A single glutamate, projecting from a helix near the amino terminus, is met by side chains from all three CDR loops of the starting nanobody. It belongs to the target, a TfoX N-terminal domain-containing protein from the Terrabacteria group.

Target sequence: MPVKPELREQVEAAIMSRGEVTPRNMMGTTAYMVRGRMFAFWVADGLVAKLSDRARQEFLDRKLGALFQGPQGRGFGEWTRLHLEKQDDLPAVLEGAKHAYEYVRGSAEGAPRSKAKRKGRRK

Starting binder: QVQLQESGGGLVQAGGSLRLSCAASGRTSSIATMGWFRQAPGTEREFVAAIIWNNGKTYYADSVKGRFTISIDKAKNTVYLQMNSLKPEDTAVYYCAATVLLSPDGLKRYWGQGTQVTVSS

Here is the predicted structure of the unmutated complex.
């Protein structure tokens, strides 16, 4: 079932209330970027979020999402589709979106930047 | 706490137009969205439109797309609903809603008192 606009607006508002988030329109959907890396995007029936292995397993165990497979299977183990059909689904989706943001943002912090002119704290 | 004050409801003939306003006061800095819901007698409250405060993106129920327009005036902490091409089935009490982001990452919705819109055939 397609995500209802009243549920989507609440999730997007929470995502966009965080710092450094850039939305991008990609292939007819909105994806959310932090520090140049995608952490979530919409599909017809939910929000796909990039979760750490631990968080992904928790969501799967609680039946709050399903593994998401891209066309090539790349990024396969970290992407989880969070179901969003009714208001009661929002707490889990908001939790997953928050985790994805923090997870991807934290991973980007450790990466070298391009960046020749900036202090990267490396390794 | 956010307080919401609606205005602009009334009686209008089918095909007519009406503009609703809702002013927010109190702790408005944490508002993430504002929007409108409506409820006709014997029905559940239904979503009409919403606007995301910081980027202006809008959302509409299918039943009102192309006829209703939501907008904001941030300086006045006010959201508007311009309703054009009104139909008898648009008759309802219209409620302003503000959704705030709570710490840690919860959402809470605040409601106005409602304003009656009646569309006669």
């Amino acid at each position: 079932m397609p995500v209802k606009p009243e549920l989507r607006e609440q999730v997007e508002a929470a995502i966009m209330s965080r710092g450094e988030v850039t939305p991008r329109n990609m292939m007819g959907t909105t994806a959310y970027m932090v520090r140049g890396r995608m952490f979530a995007f919409w599909v017809a029936d939910g929000l796909v979020a990039k979760l750490s292995d631990r968080a992904r397993q928790e969501f799967l165990d609680r039946k709050l999402g399903a593994l998401f497979q891209g066309p090539q299977g790349r990024g396969f183990g970290e992407w989880t589709r969070l179901h969003l059909e009714k208001q009661d689904d929002l707490p889990a989706v908001l939790e997953g979106a928050k985790h994805a943001y923090e997870y991807v943002r934290g991973s980007a912090e450790g990466a070298p930047r391009s960046k020749a002119k900036r202090k990267g704290r490396r390794k | 706490q956010v307080q919401l004050q609606e205005s602009g409801g009334g009686l209008v003939q089918a095909g007519g137009s009406l503009r609703l306003s809702c002013a927010a006061s109190g702790r408005t800095s944490s508002i993430a969205t504002m929007g409108w819901f409506r409820q006709a007698p014997g029905t559940e409250r239904e979503f009409v439109a919403a606007i995301i405060w910081n980027n202006g993106k809008t959302y509409y129920a299918d039943s009102v797309k192309g006829r209703f327009t939501i907008s904001i005036d941030k300086a006045k902490n006010t959201v508007y609903l311009q309703m054009n091409s009104l139909k008898p089935e648009d008759t309802a009490v219209y409620y302003c809603a503000a959704t705030v982001l709570l710490s840690p990452d919860g959402l809470k919705r605040y409601w106005g008192q409602g304003t009656q819109v009646t569309v006669s055939s």

Every structure and effect described here comes from computational prediction rather than measurement. The glutamate is target Glu9; residues not labelled as the target's are the binder's. Each mutant is built on and compared with the parent, the best design so far.

## Mutant 1

The edits p.Thr33Ile/p.Lys57Leu replace a CDR1 threonine hydrogen-bonded to target Glu9 and a CDR2 lysine salt-bridged to target Glu12. What they produce is far weaker predicted binding, with no reliable pose. Greasy side chains may suit this acidic patch poorly.

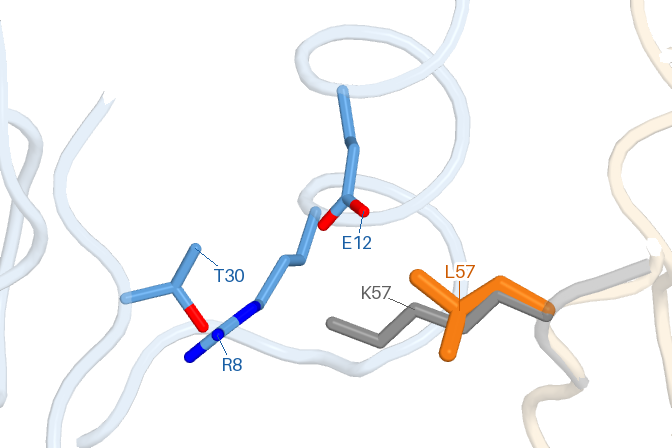
The p.Lys57Leu edit overlaid on the parent's pose, with the old side chain gray, the new one orange, and target Arg8, Glu12 and Thr30 blue. Only one of the repeated predictions is pictured each time, with dashes for its possible hydrogen bonds; the text goes by what most predictions agree on, which may be fewer bonds.

## Mutant 2

With p.Lys57Trp/p.Arg109Tyr, aromatics replace Lys57 and CDR3's Arg109, which forms a salt bridge with target Glu9. The modelled grip loosens sharply. The binder's placement becomes uncertain, plausibly because both target glutamates lose their positive partners.

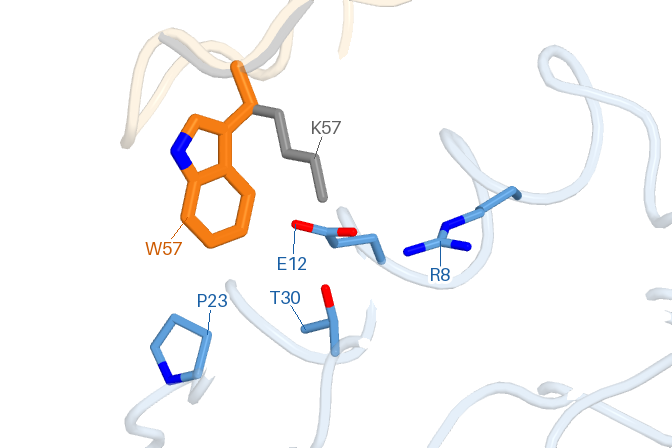
The p.Lys57Trp edit overlaid near target Arg8, Glu12, Pro23 and Thr30.

## Mutant 3

In p.Thr33Trp/p.Asp105Trp, tryptophans replace Thr33, beside target Glu9, and CDR3's Asp105, salt-bridged to target Lys98. Predicted affinity decreases greatly against the parent. No dependable pose emerges; either large ring might be hard to accommodate.

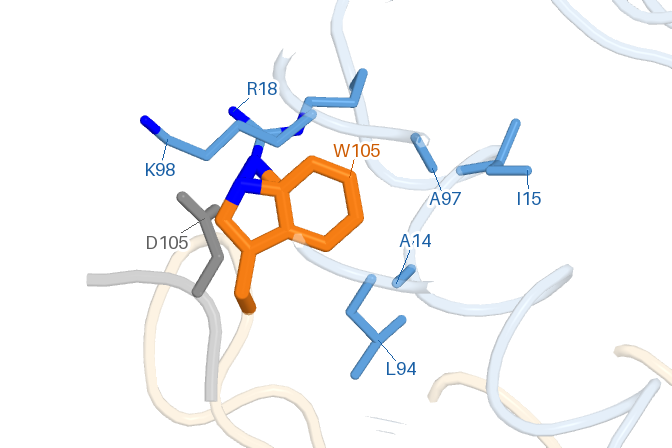
The p.Asp105Trp edit near target Arg18, Leu94 and Lys98.

## Mutant 4

The pair p.Thr33Tyr/p.Tyr59Gln alters Thr33 and CDR2's Tyr59, which lies against target Pro5, Arg8 and Glu9 and hydrogen-bonds to target Glu12. The computed interaction is greatly weakened, and the pose is unresolved. Glutamine probably cannot replace the ring's broad surface, though crowding at position 33 could also contribute.

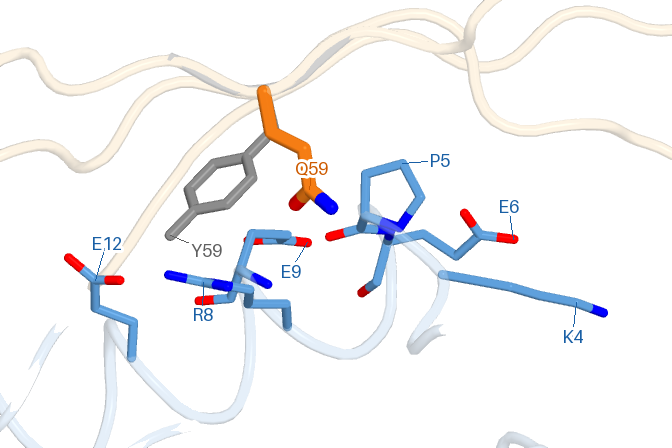
The p.Tyr59Gln edit overlaid near target Pro5, Arg8, Glu9 and Glu12.

## Mutant 5

Next, p.Ala32Ile/p.Arg109Ser enlarges a CDR1 alanine that grazes target Ala13 and removes the arginine paired with target Glu9. The result is much weaker predicted binding, without a trustworthy pose. Losing the charge pair is a likely cause, but the isoleucine's effect cannot be separated out.

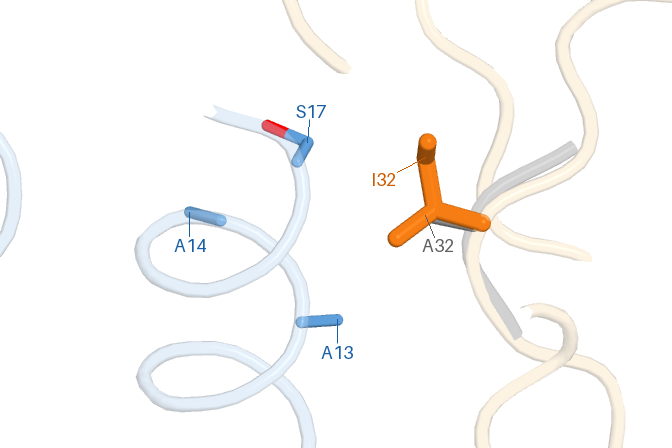
The p.Ala32Ile edit overlaid near target Ala13, Ala14 and Ser17.

## Mutant 6

The edits p.Ala50His/p.Tyr59Pro change two CDR2 residues that rest against target Glu9. The predicted grip loosens, and the new contacts are uncertain. Histidine may crowd the glutamate, while proline removes the aromatic ring and could distort the backbone.

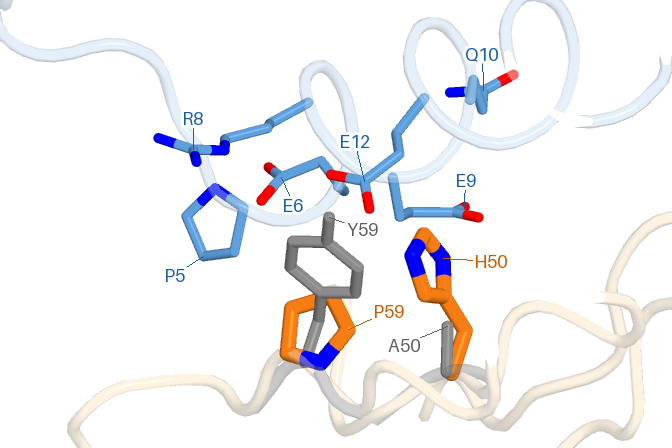
The p.Ala50His/p.Tyr59Pro edits overlaid near target Pro5, Arg8, Glu9 and Glu12.

## Mutant 7

In CDR3, p.Leu101Pro/p.Leu107Trp replaces one leucine touching target Ala14 and another covering target Gln10 and Leu94. Expected affinity decreases steeply. The complex cannot be placed with confidence, perhaps because proline reshapes the loop or tryptophan overfills a leucine-sized space.

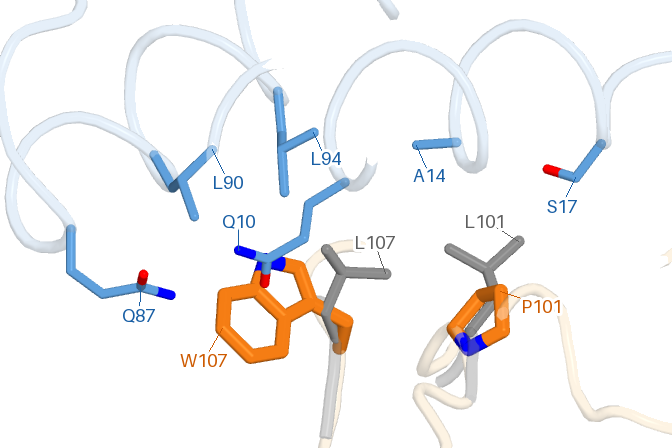
The p.Leu101Pro/p.Leu107Trp edits overlaid near target Gln10, Ala14 and Leu94.

## Mutant 8

The pair p.Ala32Leu/p.Ile52Phe enlarges Ala32, at the edge of target Ala13, and CDR2's Ile52, which sits against target Glu12 and Ala13. The modelled interaction is severely weakened. No convincing pose remains, and the helix may simply lie too close for the added bulk.

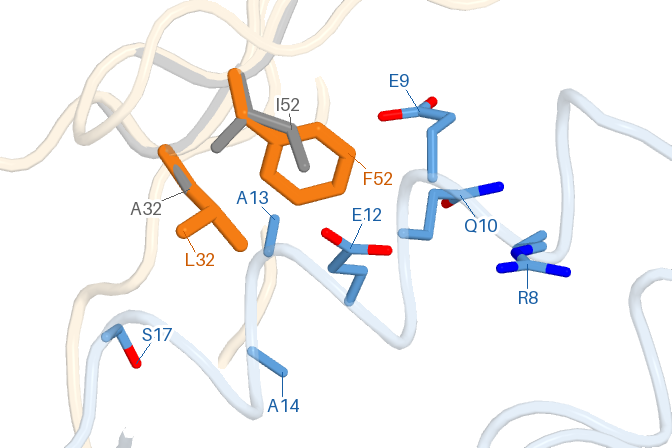
The p.Ala32Leu/p.Ile52Phe edits overlaid near target Glu9, Glu12 and Ala13.

## Mutant 9

With p.Ser30Gly/p.Thr99Asp, the edits fall on CDR1 and CDR3 residues that have no consistent target contact. They produce far weaker predicted binding and an unreliable pose. The old contacts do not explain this, although the aspartate might be repelled by target Glu9.

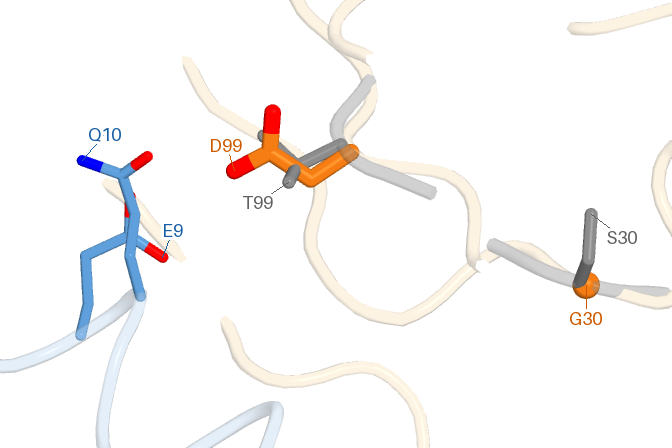
The p.Ser30Gly/p.Thr99Asp edits overlaid near target Glu9 and Gln10.

## Mutant 10

Still on the starting design, p.Asn54Lys/p.Leu102Arg replaces CDR2's Asn54, hydrogen-bonded to the backbone of target Met16, and CDR3's Leu102, which has no regular target partner. The predicted grip tightens, and this mutant becomes the parent. Lys54 keeps the backbone bond and Arg102 finds no lasting contact, so the contacts leave the gain unexplained. Extra positive charge may complement the acidic helix.

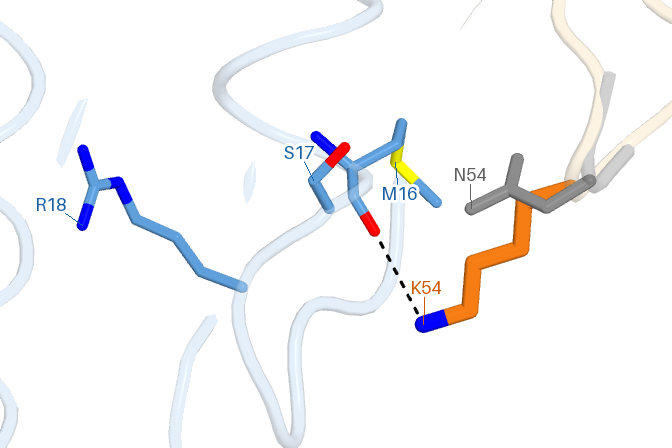
The p.Asn54Lys edit near target Met16, Ser17 and Arg18.

## Mutant 11

The edits p.Thr33Lys/p.Asp105Gln replace Thr33, now only brushing target Glu9 and Ala13, and Asp105, which leans on and pairs with target Lys98. Computed affinity decreases greatly, leaving no credible pose. Lysine may be too long for position 33 despite its complementary charge, though the aspartate's salt bridge is removed too.

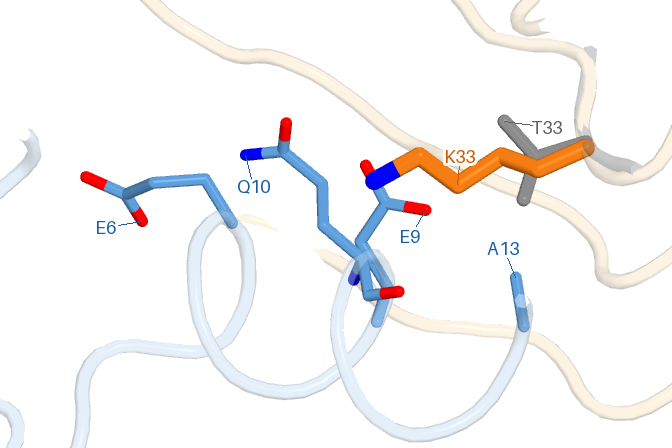
The p.Thr33Lys edit overlaid near target Glu6, Glu9, Gln10 and Ala13.

## Mutant 12

In p.Ile52Tyr/p.Tyr59Asn, the edits replace the isoleucine against target Glu12 and Ala13 and the tyrosine spanning target Pro5, Arg8, Glu9 and Glu12. The predicted interaction is weakened. The binder adopts a different pose, with Tyr52 on target Ala13 and Asn59 just reaching target Ser17 and Arg18. The original pair probably helps set its position along the helix.

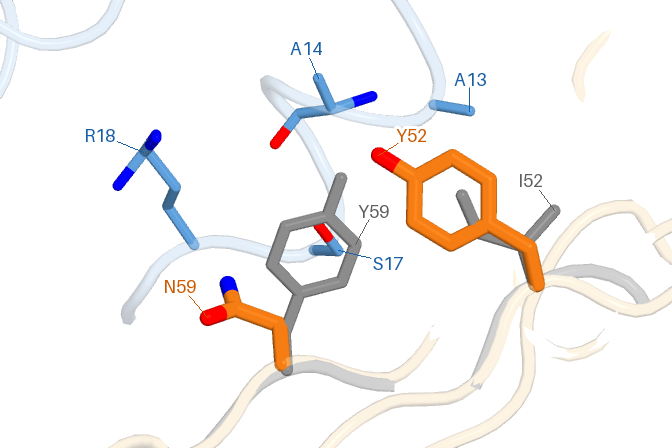
The p.Ile52Tyr/p.Tyr59Asn edits near target Ala13, Ser17 and Arg18, with the parent overlaid on the new pose.

## Mutant 13

The pair p.Thr33Lys/p.Lys57Tyr changes Thr33, lightly touching target Glu9 and Ala13, and Lys57, paired with target Glu12 but near the like-charged target Arg8. What follows is much weaker modelled binding, with no settled pose. Any relief of repulsion seems outweighed by the lost salt bridge, crowding at position 33, or both.

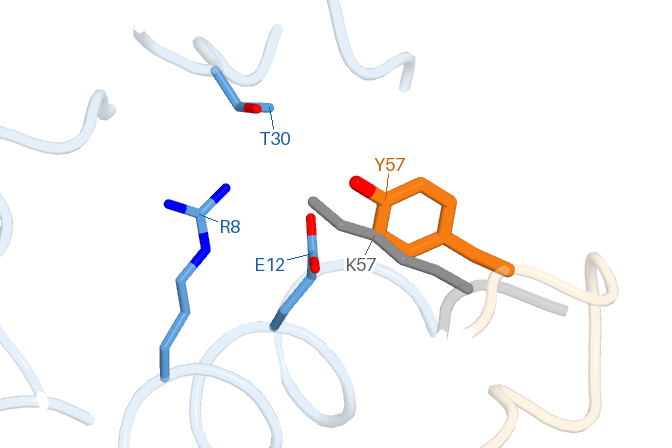
The p.Lys57Tyr edit near target Arg8, Glu12 and Thr30.

## Mutant 14

With p.Thr33Gly/p.Pro104Ser, Thr33 gives up the side chain that skims target Glu9 and Ala13, and CDR3 loses a proline grazing target Lys98. The predicted grip tightens greatly, and both edits carry forward. Neither new residue holds a steady contact, but Ala32 now settles against target Ala13, and Ile52 also reaches target Glu9 and Met16. Asp105 no longer rests on target Lys98. Glycine may let the helix sit closer, although a more flexible CDR3 could also be responsible.

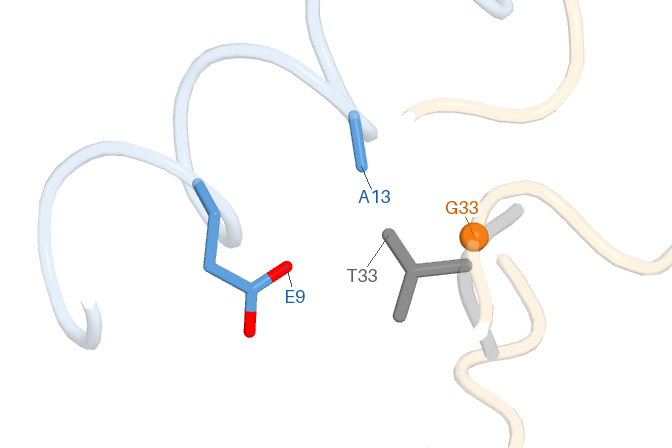
The p.Thr33Gly edit near target Glu9 and Ala13.

## Mutant 15

The edits p.Lys54Asn/p.Gly106Ser revert Lys54, now only skimming target Met16 and Arg18, and replace a CDR3 glycine without stable target contact. Predicted affinity is roughly maintained, and the parent stays. Asn54 hydrogen-bonds to the backbone of target Met16, while Asp105 gains salt bridges to target Arg18 and Lys98. Such exposed polar contacts may barely repay the cost of shedding water.

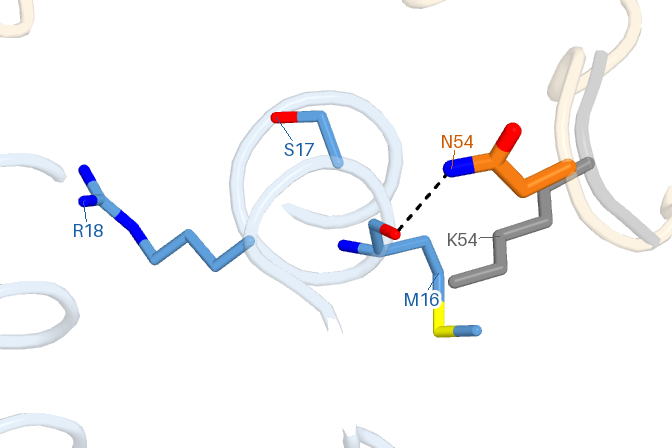
The p.Lys54Asn edit near target Met16, Ser17 and Arg18.

## Mutant 16

In p.Asp105Gly/p.Gly106Ser, the edits change CDR3 neighbours that lack persistent target contacts in the parent. The computed interaction is strengthened, and both edits are kept. Gly105 lightly touches target Arg18, Leu94 and Lys98, while Ser106 makes no steady contact. These contacts explain little; moving the glycine may give the loop a more comfortable shape.

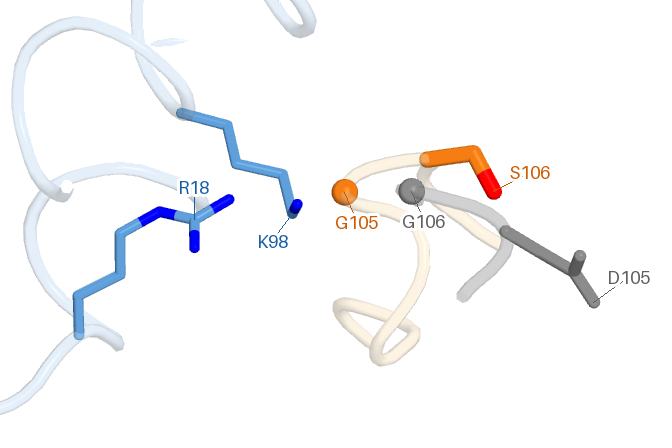
The p.Asp105Gly/p.Gly106Ser edits near target Arg18 and Lys98, with the parent overlaid on the new pose.

## What the target wants

The best design is mutant 16, carrying p.Thr33Gly/p.Asn54Lys/p.Leu102Arg/p.Pro104Ser/p.Asp105Gly/p.Gly106Ser. It is predicted to bind far better than the starting design, through a confidently modelled interface.

Final binder: QVQLQESGGGLVQAGGSLRLSCAASGRTSSIAGMGWFRQAPGTEREFVAAIIWKNGKTYYADSVKGRFTISIDKAKNTVYLQMNSLKPEDTAVYYCAATVLRSSGSLKRYWGQGTQVTVSS

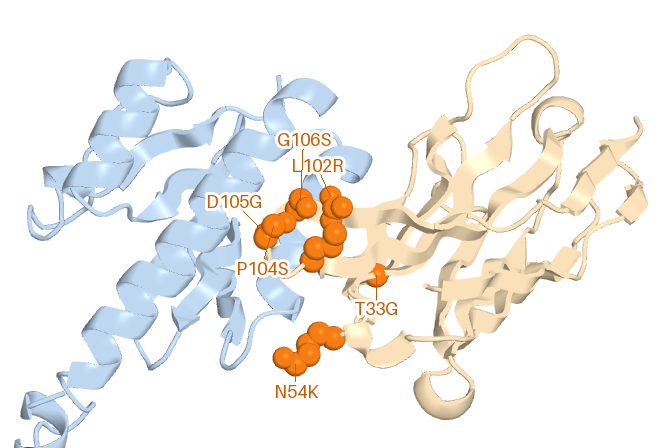
The final complex, with the target pale blue, the binder pale orange, and side chains that differ from the start as orange spheres.

The predictions favor positive partners for the target's glutamates: Arg109 for target Glu9 and Lys57 for target Glu12. They favor aromatic rings, Tyr59 and the untested framework residue Phe47, over target Pro5 and Glu9. Compact nonpolar side chains, Ala32, Ala50 and Ile52, line the helix, with Leu101 against target Ala14 and Leu107 against target Gln10 and Leu94. Lys54 and Asn55 cover target Met16.

Around that core, the predicted gains come with glycine at position 33, small residues at 104 to 106, and added positive charge at 54 and 102. Because the edits come in pairs, each individual preference is an inference. The predictions argue against larger side chains at 32, 33, 50 or 52, an acid at 99, and edits that give up Lys57, Tyr59, Arg109 or the contacting leucines.